Q: A lone histidine lies on a strand at this site, among arginines and valines. What protein is it in, and what binder faces it?

A: The target is the protein component of ribonuclease P from Actinomycetes, and the binder is a helical miniprotein of 77 residues. All structures and binding effects here are computed, not measured.

Q: These are the sequences.

Target: MLPAAGRLTRSQDFGLVVRRGRRAGRPRLVVHAMIPVQPTLDAESKVGFVVSKAVGNSVVRHRVSRRLRHVLRDRLASLPSGSSLVVRALPPAATASSAELAEDVDAALRRLVR

Starting binder: DEEELLNLFIAAMESEAGYKELENKLKSSPSLRKLLREAADNENSAFGKYIKRIKDPDERDMFETIFYIMVDKFENQ

This is the structural model for those sequences.
């Protein structure tokens, strides 16, 4: 489970990342990322998730959210310190395995972390 | 109406002040929240039509992500 310190929680933080961040679109998800130019040694990277009703009913949405939190938990430490991410699930995420979601996240991060 | 709400979302893309105004209006207006929920369920709404006209993928993804953040936030209100 992704700890509370690794989660974006404030609505204005979501808006900032989406407006000011770079974007990478994948088949099952979109990643918005603000990667600091000069990483802060003590700043923890954070991720927020958007899994809307377009993905499915509440059971499907909870399952997709849980899988994405799991996938991102293991990847936040590898990001430059102080990075902020917003990950939005797309309708194909509803039938995706955790491995397929991880594939999309890794491809997105390869594009964004440069 | 739908166009008022759409204009609030467009402003939210442009600035933090616009984003806060969108949020505040949705908090204070049950009619705008109802329109938001209806827009989320209807691809032929003013919102769905606007989204289809956005040609730049970065702009479209920004709009849709902000849209679904608000849909999620106000889903049960």
């Amino acid at each position: 489970m992704l700890p509370a310190a690794g989660r974006l929680t404030r609505s204005q933080d979501f808006g900032l990342v989406v407006r000011r961040g770079r974007r990478a679109g994948r088949p099952r998800l979109v990643v918005h990322a603000m990667i600091p130019v000069q990483p802060t040694l003590d700043a923890e990277s954070k991720v927020g998730f958007v899994v809307s009703k377009a993905v499915g009913n509440s059971v499907v949405r909870h399952r997709v959210s849980r899988r994405l939190r799991h996938v991102l938990r293991d990847r936040l430490a590898s990001l430059p310190s102080g990075s902020s991410l917003v990950v939005r699930a797309l309708p194909p995420a509803a039938t995706a395995s955790s491995a397929e979601l991880a594939e999309d996240v890794d491809a997105a991060l390869r594009r964004l972390v440069r | 109406d739908e166009e008022e709400l759409l204009n609030l979302f467009i402003a939210a893309m442009e600035s933090e002040a616009g984003y806060k105004e969108l949020e505040n209006k949705l908090k204070s207006s049950p009619s705008l929240r109802k329109l938001l929920r209806e827009a989320a369920d209807n691809e032929n709404s003013a919102f769905g039509k606007y989204i289809k006209r956005i040609k730049d993928p970065d702009e479209r993804d920004m709009f849709e992500t902000i849209f679904y953040i608000m849909v999620d936030k106000f889903e049960n209100q």

Each step changes the binder and is compared with the baseline, the best design so far. Is L26I predicted to be a downgrade?

A: No, essentially a lateral move. Neither leucine nor isoleucine at this helix 2 position keeps steady contact with the target. The starting design remains the baseline.

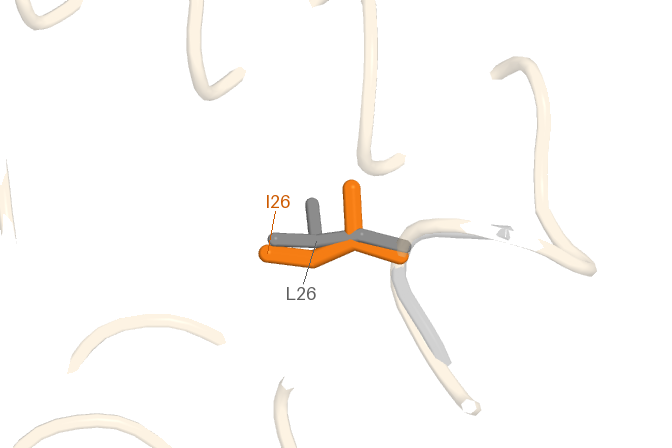
L26I, with no target residue near enough to draw; close-ups show the old side chain in gray, the new in orange and target residues in blue. Here and below, any dashes link polar atoms that lie close in one sampled model; the description keeps to bonds found in a majority of the models.

Q: With D41K and D61S together, is predicted binding increased, decreased or unchanged?

A: Decreased. In helix 3, D41 forms a salt bridge with the target's K53, while lysine finds no steady partner. In helix 5, D61 bridges to the target's R23 and R88 and rests against V30, all of which serine only grazes. The binder's D58 also loses its bridge to R23, though its E75 gains one to K53. Removing acids from a basic surface may be the cost, but neither change can be blamed alone. Both are dropped.

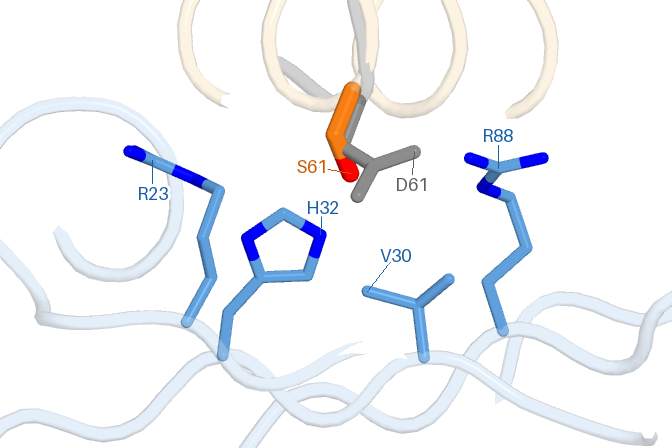
D61S beside target residues R23, V30, H32 and R88.

Q: Would M13N with T65Q be a gain or a loss?

A: A large predicted loss, with no reliable bound arrangement. M13, in helix 1, merely brushes the target's R19. T65, in helix 5, sits against the target's V18, H32 and R88 and hydrogen bonds to the last two. That makes the longer glutamine the likelier cause, though this pair cannot establish it.

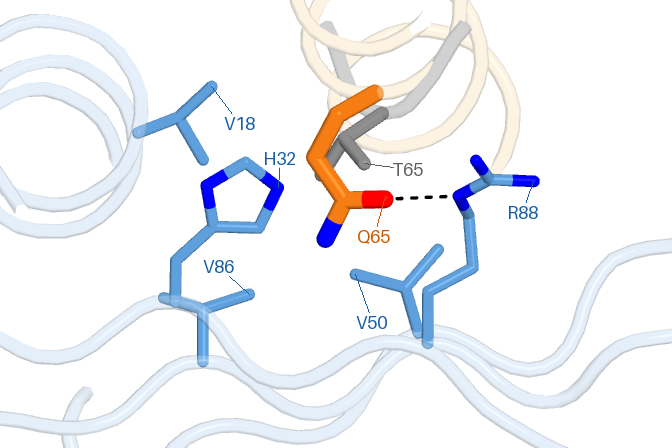
T65Q among target residues V18, H32, V50, V86 and R88.

Q: Would T65L alone compromise the binder's hold?

A: Yes, severely: again the prediction cannot place the binder with confidence. Leucine is bulkier than threonine and lacks a hydroxyl to bond with the target's H32 and R88. Since polar glutamine also fares badly, the spot probably needs threonine's compact shape as well as its polarity. T65 stays.

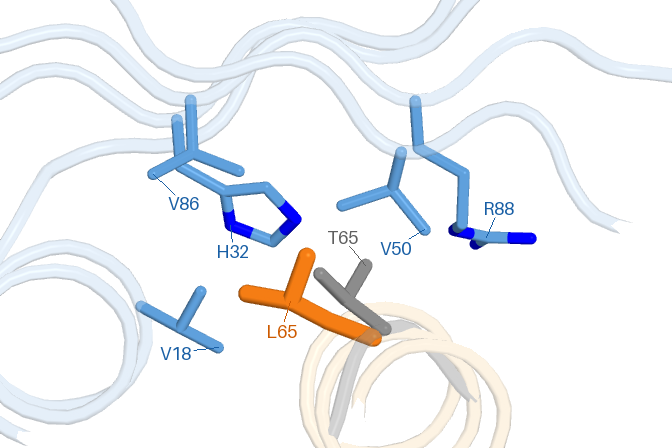
T65L laid onto the earlier design's pose, with target residues V18, H32, V50, V86 and R88.

Q: Is D61A with M62K favourable or unfavourable?

A: Favourable in the prediction, and this becomes the baseline. Alanine gives up both salt bridges of D61, keeping only contact with the target's R23, against which the binder's D58 no longer packs. Next door in helix 5, K62 lies against the target's V18 and R19 as methionine does. Lysine's long carbon chain can cover a valine while its charge reaches water, but the contacts do not explain the gain or show which change earns it.

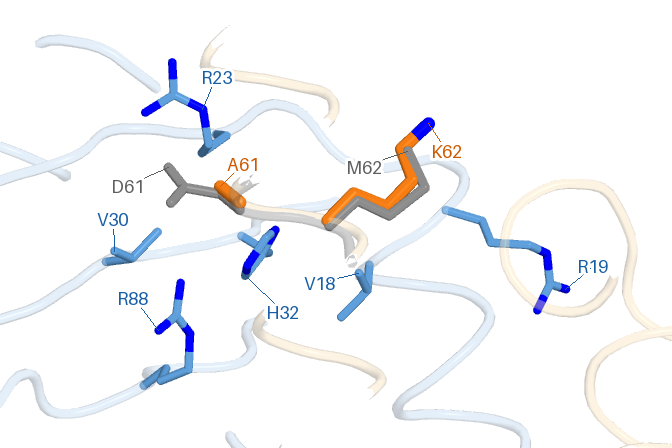
D61A and M62K with target residues V18, R19, R23, V30, H32 and R88.

Q: Should D41E with I69M count as a downgrade from that baseline?

A: Yes, a predicted downgrade. E41 keeps the negative charge but misses the salt bridge to the target's K53. M69, in helix 5, touches the target's F14 and V50 just as isoleucine does. Either the missing bridge or a looser fit from flexible methionine could be responsible. Neither change is kept.

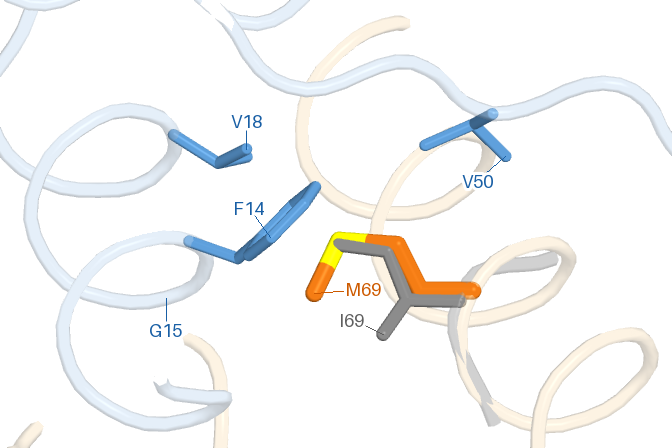
I69M near target residues F14, G15, V18 and V50.

Q: How would you classify the effect of Y19E on binding?

A: Decreased, by prediction. The binder's Y19, in helix 2, lies across the target's S11, Q12 and G15 and hydrogen bonds to S11, including its backbone. Glutamate trades all this for a salt bridge with the target's R19. A broad ring with a hydroxyl apparently suits this helical surface better than a charge pair, so tyrosine stays.

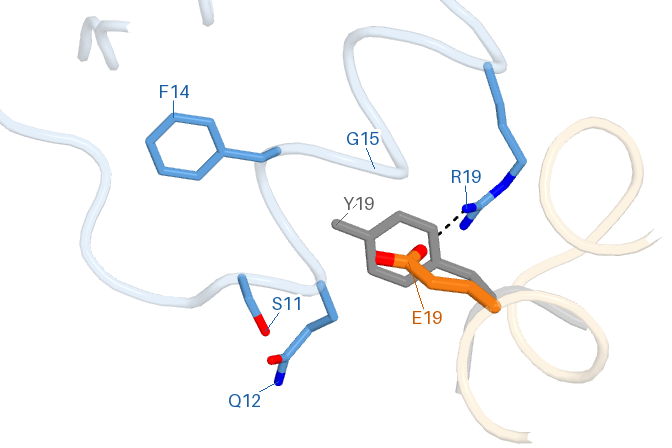
Y19E with target residues S11, Q12, F14, G15 and R19.

Q: Is A61D with M70F a gain or a loss?

A: Neither one, as modelled. Aspartate recovers its bridges to the target's R23 and R88 and its contact with V30, and the binder's D58 packs against R23 again. Position 70, in helix 5, only skims the target's S11 with either side chain, while the binder's I69 loses contact with V50. The bridges may be worth little, or that loss may offset them. The baseline stands.

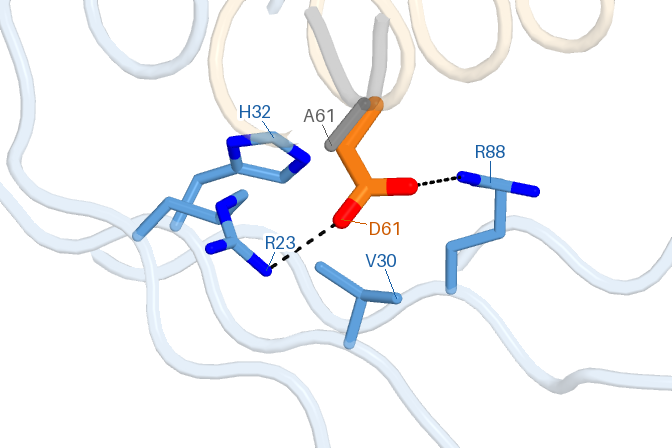
A61D facing target residues R23, V30, H32 and R88.

Q: Would D58P with I66V weaken the hold?

A: Yes, the prediction is a weaker hold. Both lie in helix 5. Proline touches the target's R23 but cannot replace aspartate's salt bridge. Valine still meets the target's V18, with one carbon fewer than isoleucine. The binder's K62 gains a hydrogen bond to the backbone of the target's G21, which seemingly fails to compensate for lost charge, lost bulk or both. The pair is discarded.

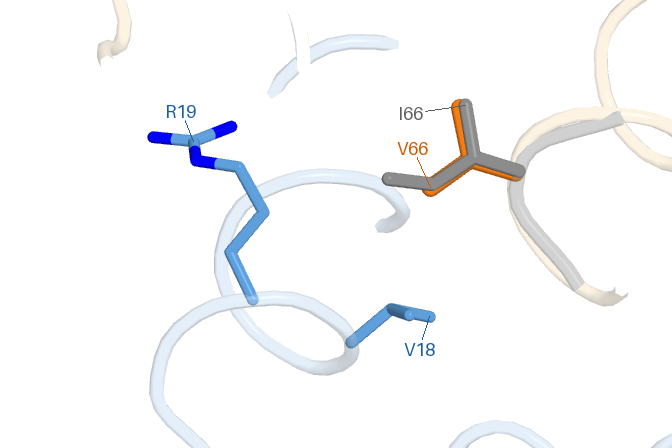
I66V next to target residues V18 and R19.

Q: Does K62Y look favourable or unfavourable?

A: Strongly unfavourable in the prediction, which yields no trustworthy placement of the binder. Methionine and lysine both fit against the target's V18 and R19, and both are unbranched and flexible. A wide, rigid ring probably cannot follow the same path. K62 stays.

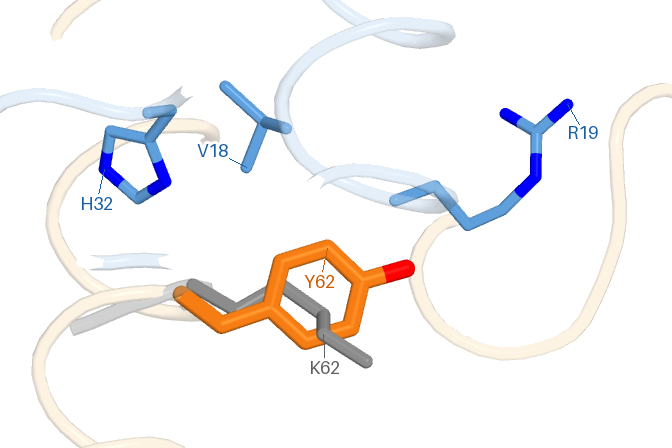
K62Y with target residues V18, R19 and H32.

Q: Is R37G with D41E a downgrade?

A: Yes, a computed downgrade, so neither is kept. Binder position 37, in helix 3, has no steady target contact before or after. This time E41 does bridge to the target's K53, and the binder's E75 switches from the target's R61 to K53 too. Glycine may destabilise the helix, or the rerouted bridges may serve less well. D41E appears in two losing pairs, but not by itself.

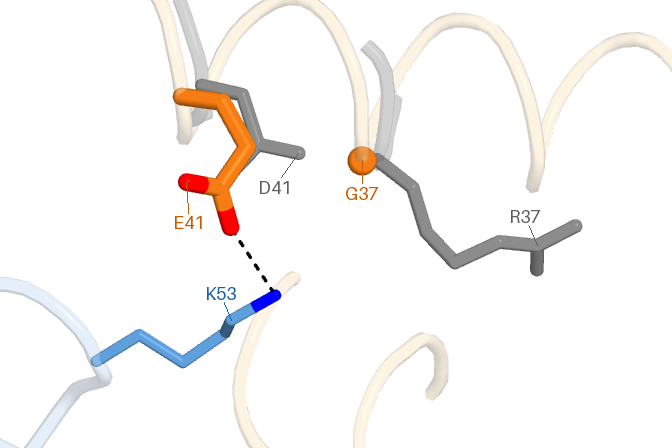
D41E and R37G, shown with the target's K53.

Q: Do E23L and A61E raise binding, lower it or leave it unchanged?

A: They are predicted to lower it. The binder's E23, in helix 2, hydrogen bonds to the target's S11. Leucine can only touch that serine, and the binder's Y19 loses a hydrogen bond to it as well. E61 contacts the target's V30 in place of R23 and forms no salt bridge, while the binder's D58 packs on R23 again. Weaker bonding around S11 is a plausible cause, though not isolated. Both changes are dropped.

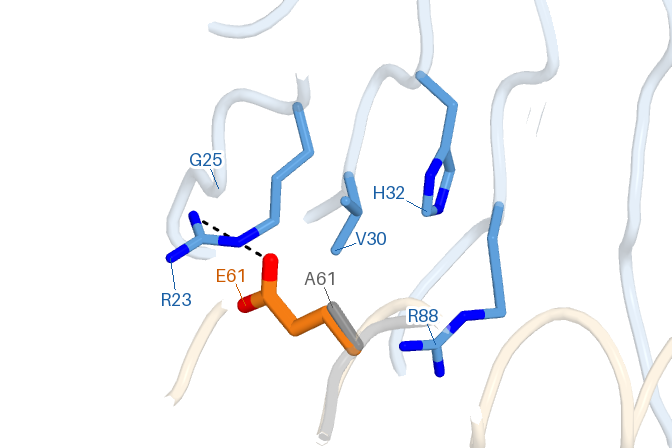
A61E with target residues R23, G25, V30, H32 and R88.

Q: Would A12E with E64Q gain or lose?

A: They lose in the prediction, and are set aside. In helix 1, A12 just reaches the target's R19, and glutamate makes no steady contact. In helix 5, E64 bridges to the target's R88, which uncharged glutamine hardly meets. The binder's D58 also replaces A61 in packing on the target's R23. The lost bridge is the simplest explanation, but A12E may contribute.

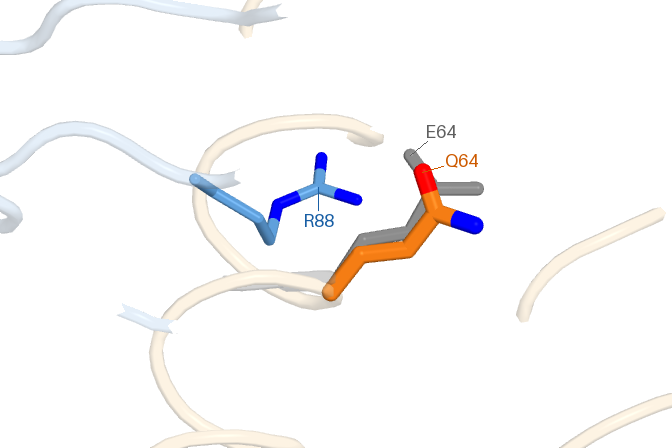
E64Q beside the target's R88.

Q: Is Y68F likely to compromise the hold?

A: Unlikely; the predicted hold stays about the same. Both rings rest against the target's S52 and A54 from helix 5, so the hydroxyl seems to add little. The baseline keeps tyrosine.

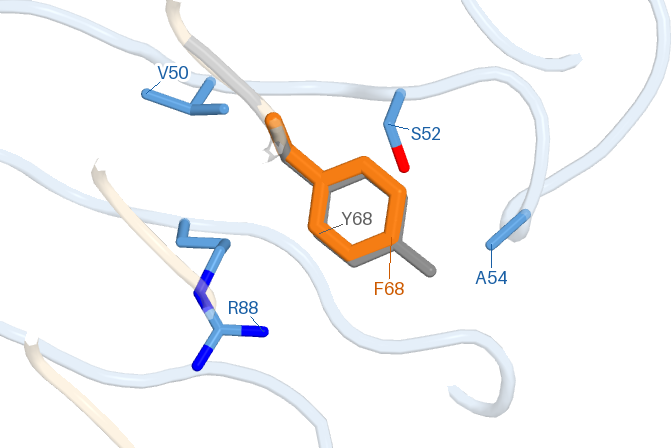
Y68F with target residues V50, S52, A54 and R88.

Q: Is D72I favourable or unfavourable?

A: Favourable, as computed, and it joins the baseline. Aspartate at this helix 5 position scarcely reaches the target's V51, whereas isoleucine packs against V50, V51 and S52. A branched hydrophobic side chain probably suits these valines better than a charge that prefers water, and it extends the patch that the binder's I69 already covers.

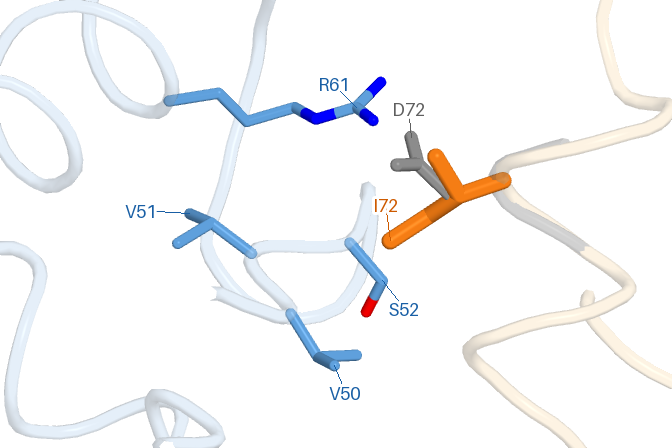
D72I with target residues V50, V51, S52 and R61.

Q: Should L26I with Y68D be considered a downgrade?

A: No, the prediction is essentially level. I26 again has no steady target contact. D68 keeps contact with the target's S52 and exchanges A54 for R88, without a salt bridge. Position 68 therefore seems not to require a ring. The baseline stands.

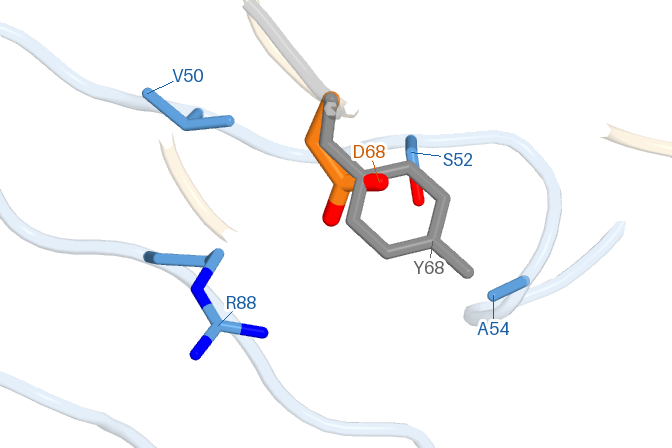
Y68D with target residues V50, S52, A54 and R88.

Q: Which design is best overall?

A: The one carrying D61A, M62K and D72I. It is predicted to bind far better than the start, with a confidently modelled interface.

Final binder: DEEELLNLFIAAMESEAGYKELENKLKSSPSLRKLLREAADNENSAFGKYIKRIKDPDERAKFETIFYIMVIKFENQ

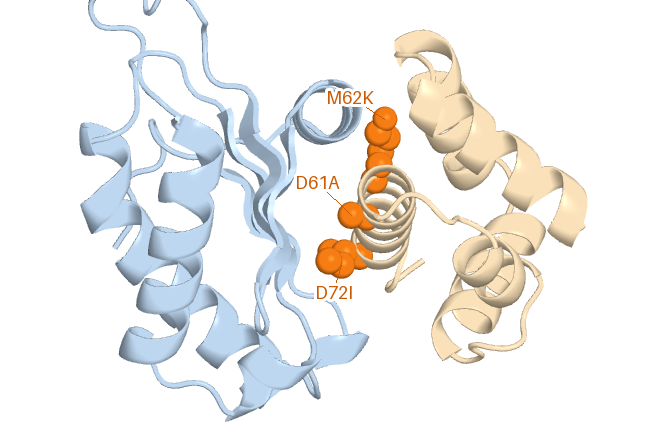
The whole final complex, with the target pale blue, the binder pale orange and side chains that differ from the start as orange spheres.

Q: What does this target want from a binder?

A: The predictions favour a helix with compact threonine at binder position 65, bonding to the target's H32 and R88, and a slender, flexible side chain at 62 over V18 and R19. They favour isoleucine at 72 against the target's V50 to S52, continuing the hydrophobic stripe of the binder's I66 and I69. On helix 2, they favour tyrosine at 19, probably helped by glutamate at 23, to hold the target's S11.

The binder's D41, D58 and E64 pair with the target's K53, R23 and R88 and look worth keeping, though that evidence comes from paired changes. E75 adds a bridge to the target's R61. Binder positions 26 and 68 appear tolerant, and 61 can do without an acid.

The predictions argue against larger side chains at 65, a ring at 62, and giving up the tyrosine at 19 for a salt bridge, however basic the target's surface looks.